# A nanobody against bacterial DOPA 4,5-dioxygenase

The nanobody covered a small patch of bacterial DOPA 4,5-dioxygenase: the end of a helix, the loop that follows it, and part of a neighbouring strand. The patch presented two aspartates, a lysine, an arginine and several exposed backbone groups. All structures here were predicted by computer, and all outcomes were calculated from their interfaces rather than measured.

Target sequence: MEKDIIKITGFHAHVYFDPMSREAATRIREGLDTKFDVRLGRWHDQPVGPHPKAMYQVAFLPNQFDKVVPWLMLNREGLVILVHPETGNDVADHTDNSLWLGEKLELNIDFLRR

Starting nanobody: QVQLVESGGGLVQPGGSLRLSCAASGFAFENHSMGWFRQDPGKEREFVAALLSDGGTTAYADSVKGRFTISRDNAKNTLYLQMNNPKPEDTAVYYCARINPLFRRFNADEFPYWGQGTQVTVSS

Predicted starting complex, target first:
């Protein structure tokens, strides 16, 4: 059965990094901040929740998707980025509904089944 | 560098009008949600009005609905607050800010870019 995209209330992007790429993550973060209507989460220098490495979250409304995601495709400097919708189903949003720029990382999905 | 500069404050009579301006630079102004806040000495900043980046969605504090209007001019990188029929309780320092479109409350720690403020005094 076709699912209605009206169920998408927003999106998250997660920009993953390590100590050697933290400067690139900083440049991406500054670009997002100056160019797009996004909410930037805190820096997580340690794994948190389902995320297997350091990252920060970027939250945005659906009207920003076609601006933010193409910019990330061209300007991520090789960093891995997870983009997912907010549908109310956290497991599906991080699995079947997810979009990966670069390699796909193994998330701790069991953390989301609570 | 993000800069926000408020102007247009001053003394106004109850029932009169005043228009505040906020000149913005250092970011893509037309793509960002913006808001007005105000603060009495010794109190927390309180929300006044928001204009979201979709170009039309606004929100107002109950205390100013029907009297204040938020608007923007993207060609001039300027945010406005039209204050009609002001009351003595509207006396405050008014600040413009870039706001988070996904927020559920307003506090200074969530919005890192604020102007210096402009004083509005409504005579009693």
């Amino acid at each position: 059965m076709e699912k209605d995209i009206i169920k998408i209330t927003g999106f998250h992007a997660h920009v993953y990094f390590d100590p050697m790429s933290r400067e690139a993550a900083t440049r991406i973060r500054e670009g997002l901040d100056t160019k797009f209507d996004v909410r930037l989460g805190r820096w997580h220098d340690q794994p948190v929740g389902p995320h297997p490495k350091a990252m920060y979250q970027v939250a945005f409304l659906p009207n920003q998707f076609d601006k933010v995601v193409p910019w990330l495709m061209l300007n991520r400097e090789g960093l891995v980025i997870l983009v997912h919708p907010e549908t109310g189903n956290d497991v599906a949003d991080h699995t079947d509904n997810s979009l990966w720029l670069g390699e796909k990382l193994e998330l701790n999905i069991d953390f989301l089944r609570r | 560098q993000v800069q926000l500069v408020e102007s247009g404050g001053g003394l106004v009579q109850p029932g009169g009008s005043l228009r505040l301006s906020c000149a913005a630079s250092g970011f893509a102004f037309e793509n960002h949600s913006m808001g007005w806040f105000r603060q009495d000495p010794g109190k927390e900043r309180e929300f006044v009005a928001a204009l979201l980046s979709d170009g039309g969605t606004t929100a107002y504090a109950d205390s100013v609905k029907g009297r204040f209007t938020i608007s923007r001019d993207n060609a001039k990188n300027t945010l406005y607050l039209q204050m009609n029929n002001p009351k003595p309780e509207d006396t405050a320092v008014y600040y413009c800010a870039r706001i988070n479109p996904l927020f559920r409350r307003f506090n200074a720690d969530e919005f890192p870019y604020w102007g210096q403020g402009t004083q509005v005094t409504v005579s009693s």

Numbering runs sequentially along each chain, with no antibody scheme. All mutations were in the nanobody, and each mutant was made from and compared with the baseline, the best design up to that point.

## Alanine 28 to glutamine, asparagine 100 to threonine

Ala28, in CDR1, shared a backbone hydrogen bond with target Thr34 and rested against Lys35. Asn100, in CDR3, lay against target Arg39. The mutant ranked higher and became the baseline.

Gln28 kept alanine's contacts. Thr100 touched target Val38 and Arg39 and bonded to Arg39 through its backbone, while binder Glu110 also reached Arg39. These gains may have outweighed lost contacts between binder Ser33 and Pro101 and target Asp37, though neither mutation was isolated.

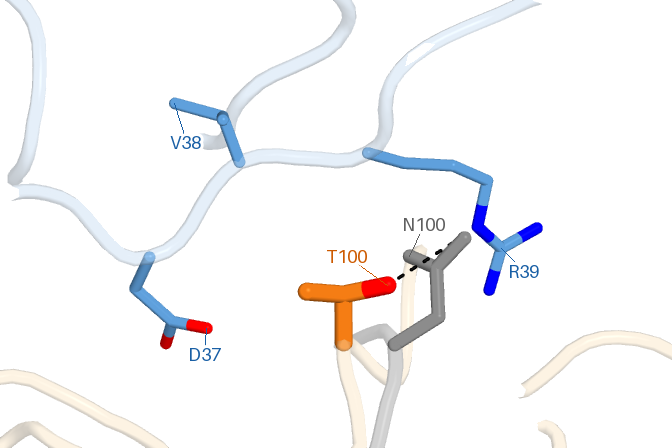
Asparagine 100 (gray, old) to threonine (orange, new), with target Asp37, Val38 and Arg39 in blue. Only one of the repeated predictions is pictured each time, with dashes for its possible hydrogen bonds; the discussion ignores those that don't recur across predictions.

## Glutamine 28 to isoleucine, proline 101 to serine

Gln28 contacted target Thr34 and Lys35, while Pro101 in CDR3 only grazed target Leu61. This mutant was predicted to bind more tightly, and both mutations were kept.

Ile28 preserved the existing contacts, and Ser101 hydrogen-bonded to target Asp37 through both backbone and side chain. Binder Phe103 settled against target Arg39 as Thr100 and Glu110 lost their packing. Serine has a backbone NH and a hydroxyl that proline lacks, which plausibly suited the carboxylate, although isoleucine may also have contributed.

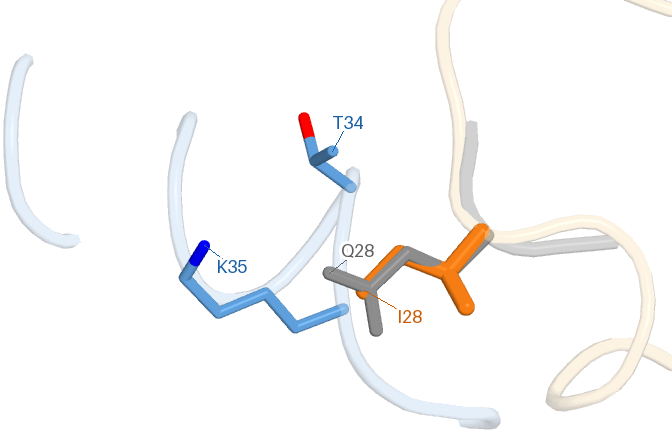
Glutamine 28 to isoleucine, beside target Thr34 and Lys35.

## Leucine 102 to alanine

Leu102, in CDR3, lay across target Arg39, Ala59, Phe60 and Leu61. The alanine mutant ranked higher and was carried forward.

Ala102 hardly reached those residues, and no new contact explained the gain. The leucine's hydrophobic packing was apparently dispensable.

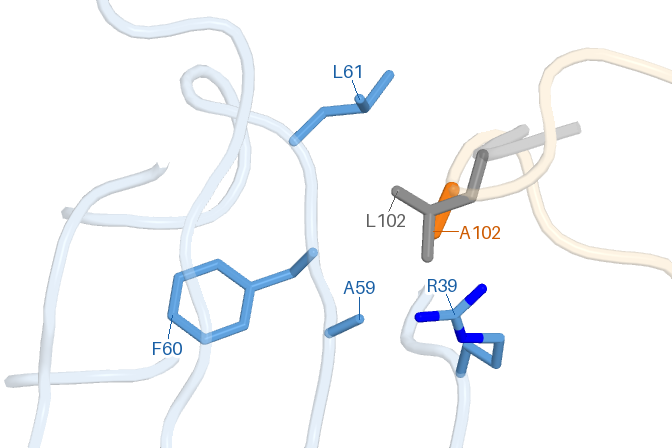
Leucine 102 to alanine, with target Arg39, Ala59, Phe60 and Leu61.

## Phenylalanine 27 to leucine, threonine 100 to glutamate

Phe27, in CDR1, rested on target Thr34. In this baseline, Thr100 hydrogen-bonded to target Asp37 and touched Arg39. The mutant ranked far lower.

It could not be placed reliably on the target. Glutamate may have been repelled by Asp37, or the loss of the aromatic ring may have mattered.

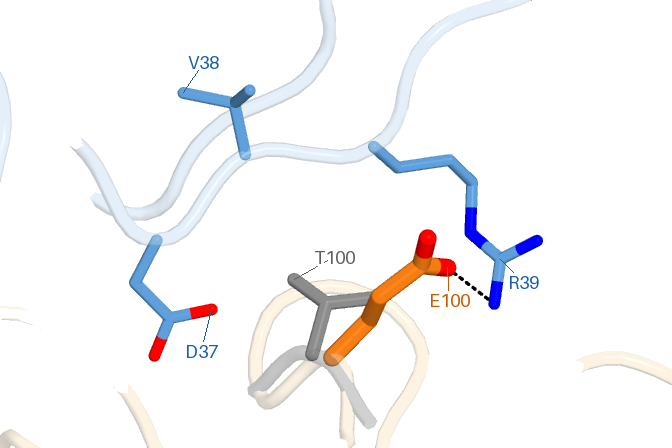
Threonine 100 to glutamate, with target Asp37, Val38 and Arg39.

## Glycine 56 to aspartate, phenylalanine 103 to asparagine

Gly56, in CDR2, had no consistent target contact, while Phe103 in CDR3 leaned on target Arg39. The ranking was essentially unchanged, and the baseline stayed.

Asp56 found no partner and Asn103 only brushed Arg39. Binder Thr100 gained a bond to the target's Val38 backbone and Ser101 met Leu61, while binder His32 lost contact with Thr34. Gains and losses may have cancelled.

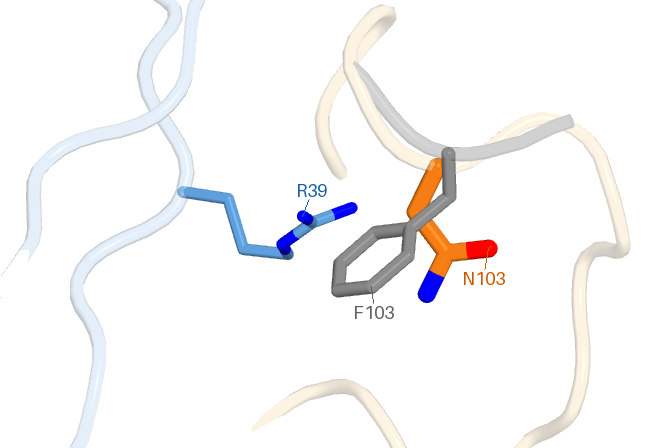
Phenylalanine 103 to asparagine, beside target Arg39.

## Phenylalanine 103 to asparagine, arginine 105 to glycine, aspartate 109 to serine

Of these CDR3 residues, only Phe103 consistently touched the target, at Arg39. The mutant was predicted to bind more tightly, and all three mutations joined the baseline.

None of the new residues made substantial contact. However, Thr100 bonded to the backbone of target Val38, and the Ala102 backbone bonded to target Arg39. CDR3 may have fitted the target loop better, though the mutations' separate effects were unresolved.

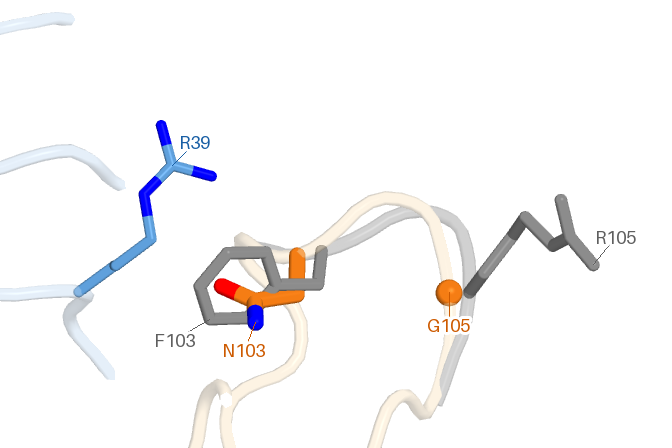
Phenylalanine 103 to asparagine and arginine 105 to glycine, with target Arg39.

## Tyrosine 113 to lysine

Tyr113, at the end of CDR3, lay against target Asp33 and hydrogen-bonded to it. With lysine, the design ranked far lower.

No dependable binding arrangement emerged. Although lysine complements aspartate's charge, its flexible chain probably could not replace a rigid ring and hydroxyl.

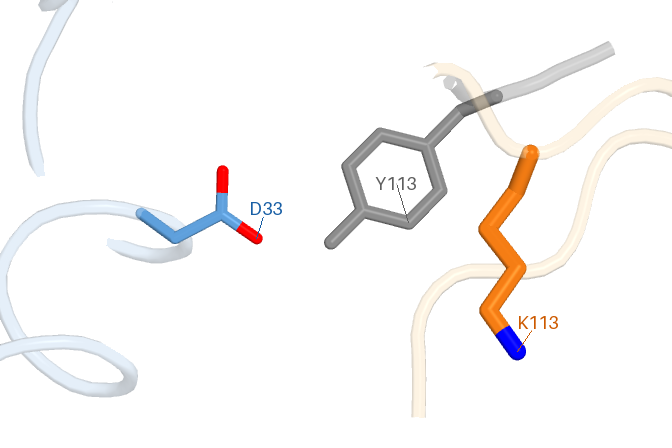
Tyrosine 113 to lysine, beside target Asp33.

## Tyrosine 113 to arginine

Arginine replaced the same tyrosine, which had packed against and bonded to target Asp33. This mutant was predicted to bind much more weakly.

Arg113 formed a salt bridge with Asp33, but the ring's packing was gone, as was binder Thr100's bond to target Val38. Taken with the lysine result, this suggested that shape mattered more here than charge.

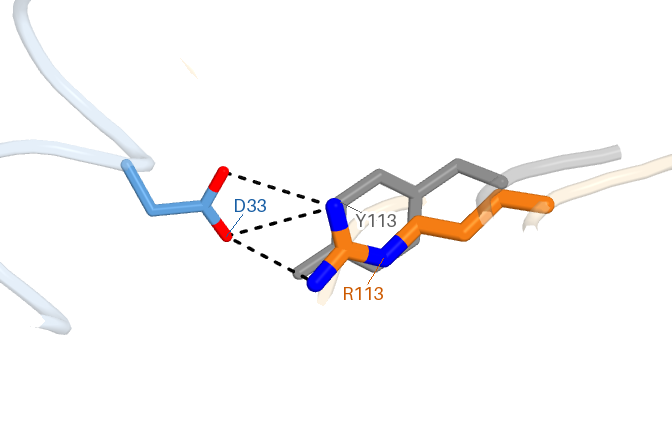
Tyrosine 113 to arginine, beside target Asp33.

## Isoleucine 28 to glycine

Ile28 shared a backbone bond with target Thr34 and rested against Lys35. The glycine mutant ranked lower.

The backbone bond survived, but the Lys35 contact, which alanine, glutamine and isoleucine had all made, disappeared. That loss, perhaps with added flexibility, was the likely cost.

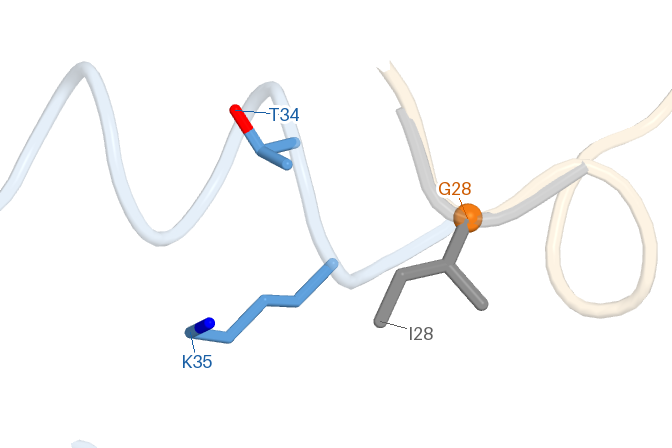
Isoleucine 28 to glycine, with target Thr34 and Lys35.

## Asparagine 31 to tyrosine, alanine 102 to serine

Asn31, in CDR1, bonded to the backbone of target Lys35, and Ala102 used its own backbone to bond to target Arg39. The pair ranked far lower.

The nanobody adopted a different pose, with Tyr31 against target Val38 and Arg39 and Ser102 bonded to target Glu30. The bulky tyrosine may not have fitted asparagine's place, though serine could also have driven the shift.

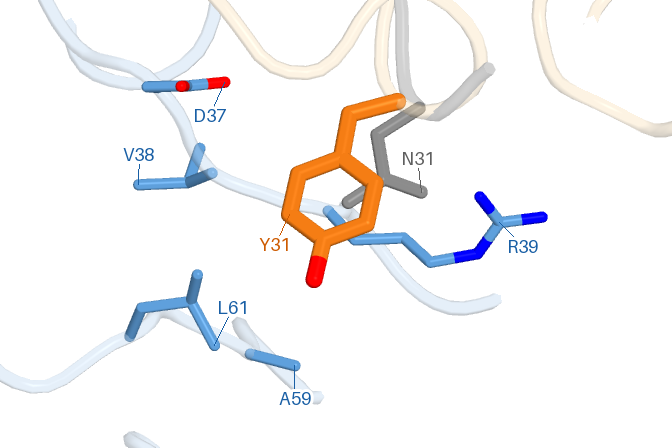
Asparagine 31 to tyrosine near target Asp37, Val38 and Arg39, with the old binder overlaid on the new pose.

## Asparagine 31 to tyrosine, tyrosine 113 to phenylalanine

Asn31 and Tyr113 hydrogen-bonded to target Lys35 and Asp33, respectively. Replacing both gave a mutant predicted to bind much more weakly.

Tyr31 again lay against target Val38 and Arg39, and Phe113, lacking the hydroxyl, only skimmed target Thr34. Binder Phe27 and Ile28 lost their helix contacts. Removing both polar groups probably loosened that side of the interface.

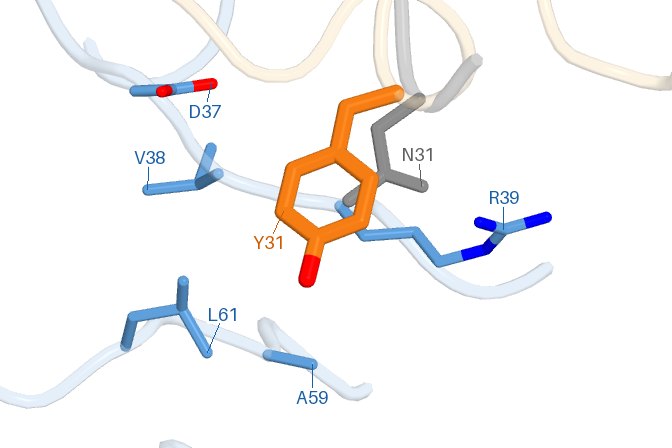
Asparagine 31 to tyrosine, with the old binder overlaid on the new pose beside target Asp37, Val38 and Arg39.

## Histidine 32 to phenylalanine, serine 101 to valine

His32, in CDR1, bonded to the backbones of target Asp33 and Phe36 and nestled against Thr34, Lys35 and Phe36. Ser101 bonded to target Asp37. The mutant ranked far lower.

Phe32 still packed there and Val101 touched target Leu61, but their hydrogen bonds were gone. Binder Ser53 also lost Asp37, and binder Arg104 approached the like-charged target Arg39. Nonpolar contact apparently could not replace the polar network.

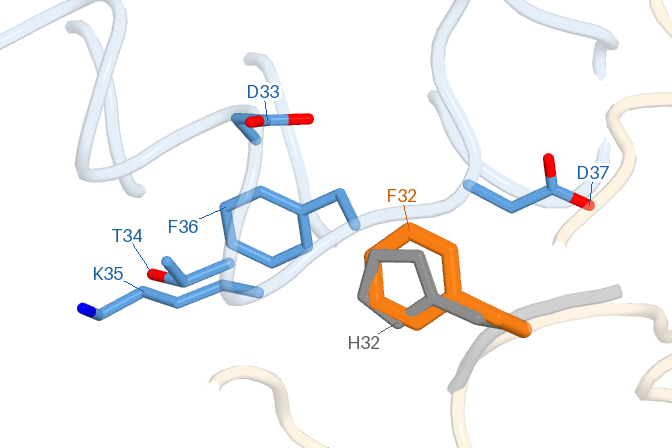
Histidine 32 to phenylalanine, with target Asp33 through Asp37.

## Threonine 100 to asparagine, alanine 102 to leucine, asparagine 103 to aspartate

Thr100 bonded to target Asp37 and Val38, Ala102 bonded to target Arg39, and Asn103 scarcely reached that arginine. The mutant ranked about level with the baseline and was not kept.

Leu102 covered target Arg39, Ala59, Phe60 and Leu61, and Asp103 formed a salt bridge with Arg39. The hydrogen bonds from positions 100 and 102 were lost, possibly offsetting those additions.

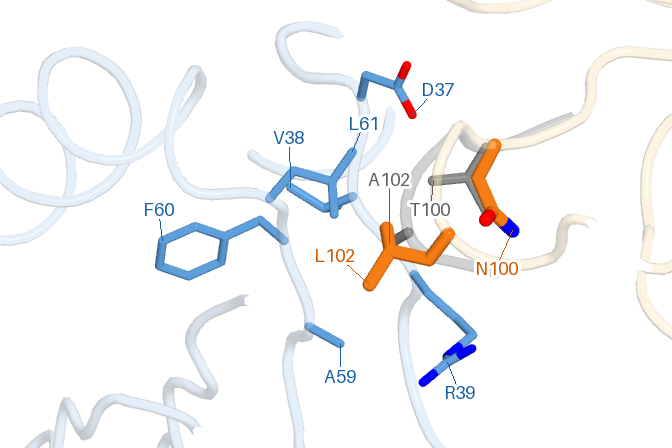
Alanine 102 to leucine and threonine 100 to asparagine, with target Asp37 through Arg39 and Ala59 through Leu61.

## Histidine 32 to tyrosine, arginine 98 to histidine

His32 bonded to the target backbone at Asp33 and Phe36. Arg98, in CDR3, held target Asp33 through a salt bridge and a bond to its backbone. This mutant ranked far lower.

Its placement was uncertain. Tyrosine may have crowded the helix end, while histidine, shorter than arginine and mostly neutral, was unlikely to preserve the salt bridge.

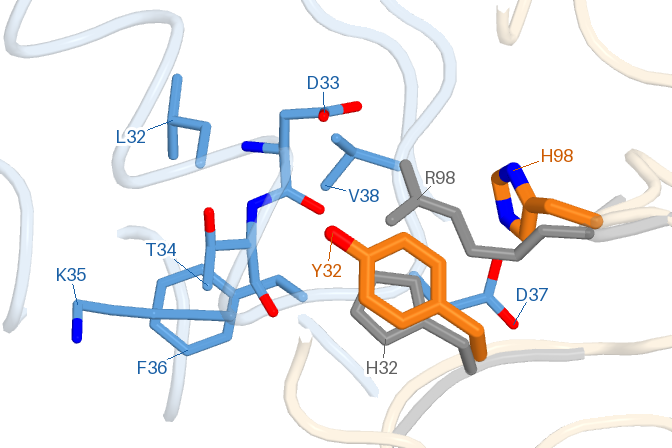
Histidine 32 to tyrosine and arginine 98 to histidine, overlaid on the earlier pose beside target Leu32 through Val38.

## Histidine 32 to glycine, alanine 102 to isoleucine

His32 contacted target Asp33 through Phe36, and the Ala102 backbone bonded to target Arg39. The combination ranked far below the baseline.

No trustworthy pose was found. Glycine removed histidine's bonding ring, a plausible cause, but branched isoleucine could also have disturbed CDR3.

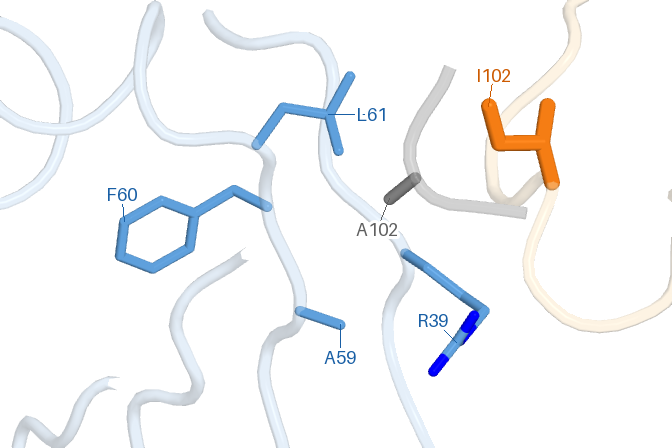
Alanine 102 to isoleucine, overlaid on the earlier pose beside target Arg39, Ala59, Phe60 and Leu61.

## Serine 33 to leucine

Binder Ser33, in CDR1, hydrogen-bonded to target Asp37. With this single mutation, the nanobody ranked far lower.

The prediction gave no reliable interface. Leucine cannot supply serine's side-chain bond, and its nonpolar bulk probably crowded the groups gathered around the aspartate.

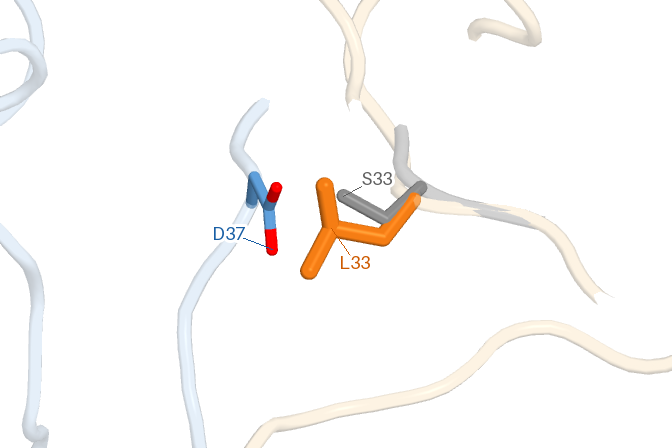
Serine 33 to leucine, overlaid on the earlier pose beside target Asp37.

## Asparagine 31 to aspartate, serine 53 to threonine

Asn31 bonded to the backbone of target Lys35, and Ser53, in CDR2, touched and bonded to target Asp37. The mutant was predicted to bind much more weakly.

The pose changed: Asp31 bonded to target His44 and Gln57, while Thr53 grazed target Leu40. Aspartate lacks asparagine's side-chain donor and brings negative charge to an acidic patch, and threonine adds a methyl near Asp37. Either could have disfavored the original arrangement.

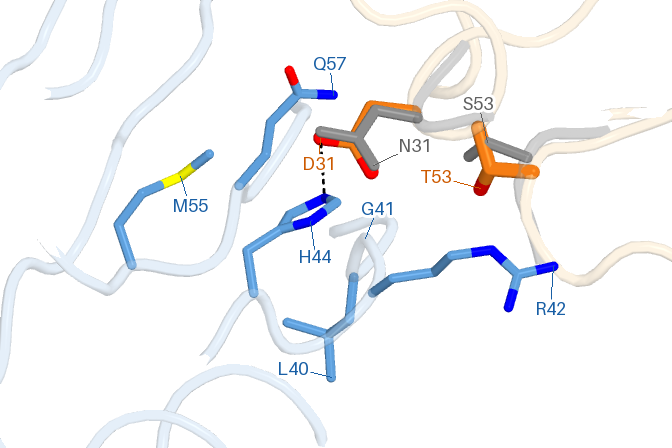
Asparagine 31 to aspartate and serine 53 to threonine near target Leu40, His44 and Gln57, with the old binder overlaid on the new pose.

## The final design

The best design was the baseline established by the mutations at 103, 105 and 109. It carried Ile28, Thr100, Ser101, Ala102, Asn103, Gly105 and Ser109, ranked far higher than the starting nanobody, and had a confidently predicted interface.

Final sequence: QVQLVESGGGLVQPGGSLRLSCAASGFIFENHSMGWFRQDPGKEREFVAALLSDGGTTAYADSVKGRFTISRDNAKNTLYLQMNNPKPEDTAVYYCARITSANRGFNASEFPYWGQGTQVTVSS

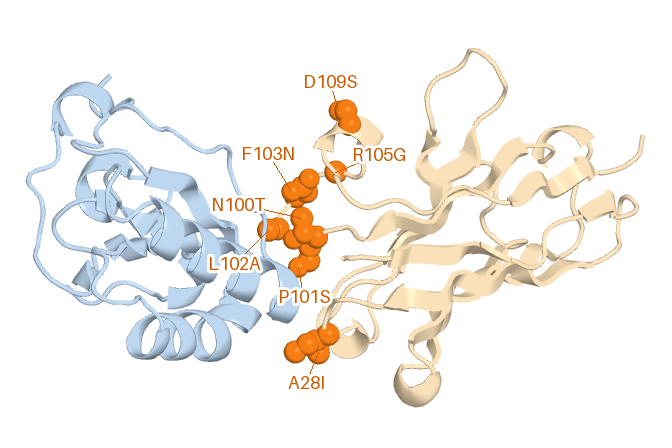
The final complex, with the target pale blue, the binder pale orange and side chains that differ from the start as orange spheres.

## What this target wanted from a binder

The predictions favored small hydroxyl side chains around target Asp37, supplied by binder Ser33, Ser53, Thr100 and Ser101. Along the adjoining target loop, they favored backbone-involving hydrogen bonds from Thr100 to Val38 and from Ala102 to Arg39. Large hydrophobic residues at binder positions 102 and 103 were unnecessary.

At the helix end, the favored designs used Asn31 and His32 to bond to the target backbone, and Arg98 and Tyr113 to hold target Asp33. Binder Phe27 covered target Thr34, and a side chain at position 28 covered target Lys35.

Single mutations argued against glycine at binder position 28, leucine at 33, and lysine or arginine at 113. Combined mutations warned, less specifically, against acidic residues at 31 or 100, tyrosine at 31, and replacing His32. Overall, the predictions favored a closely fitted hydrogen-bond network over added bulk or new salt bridges.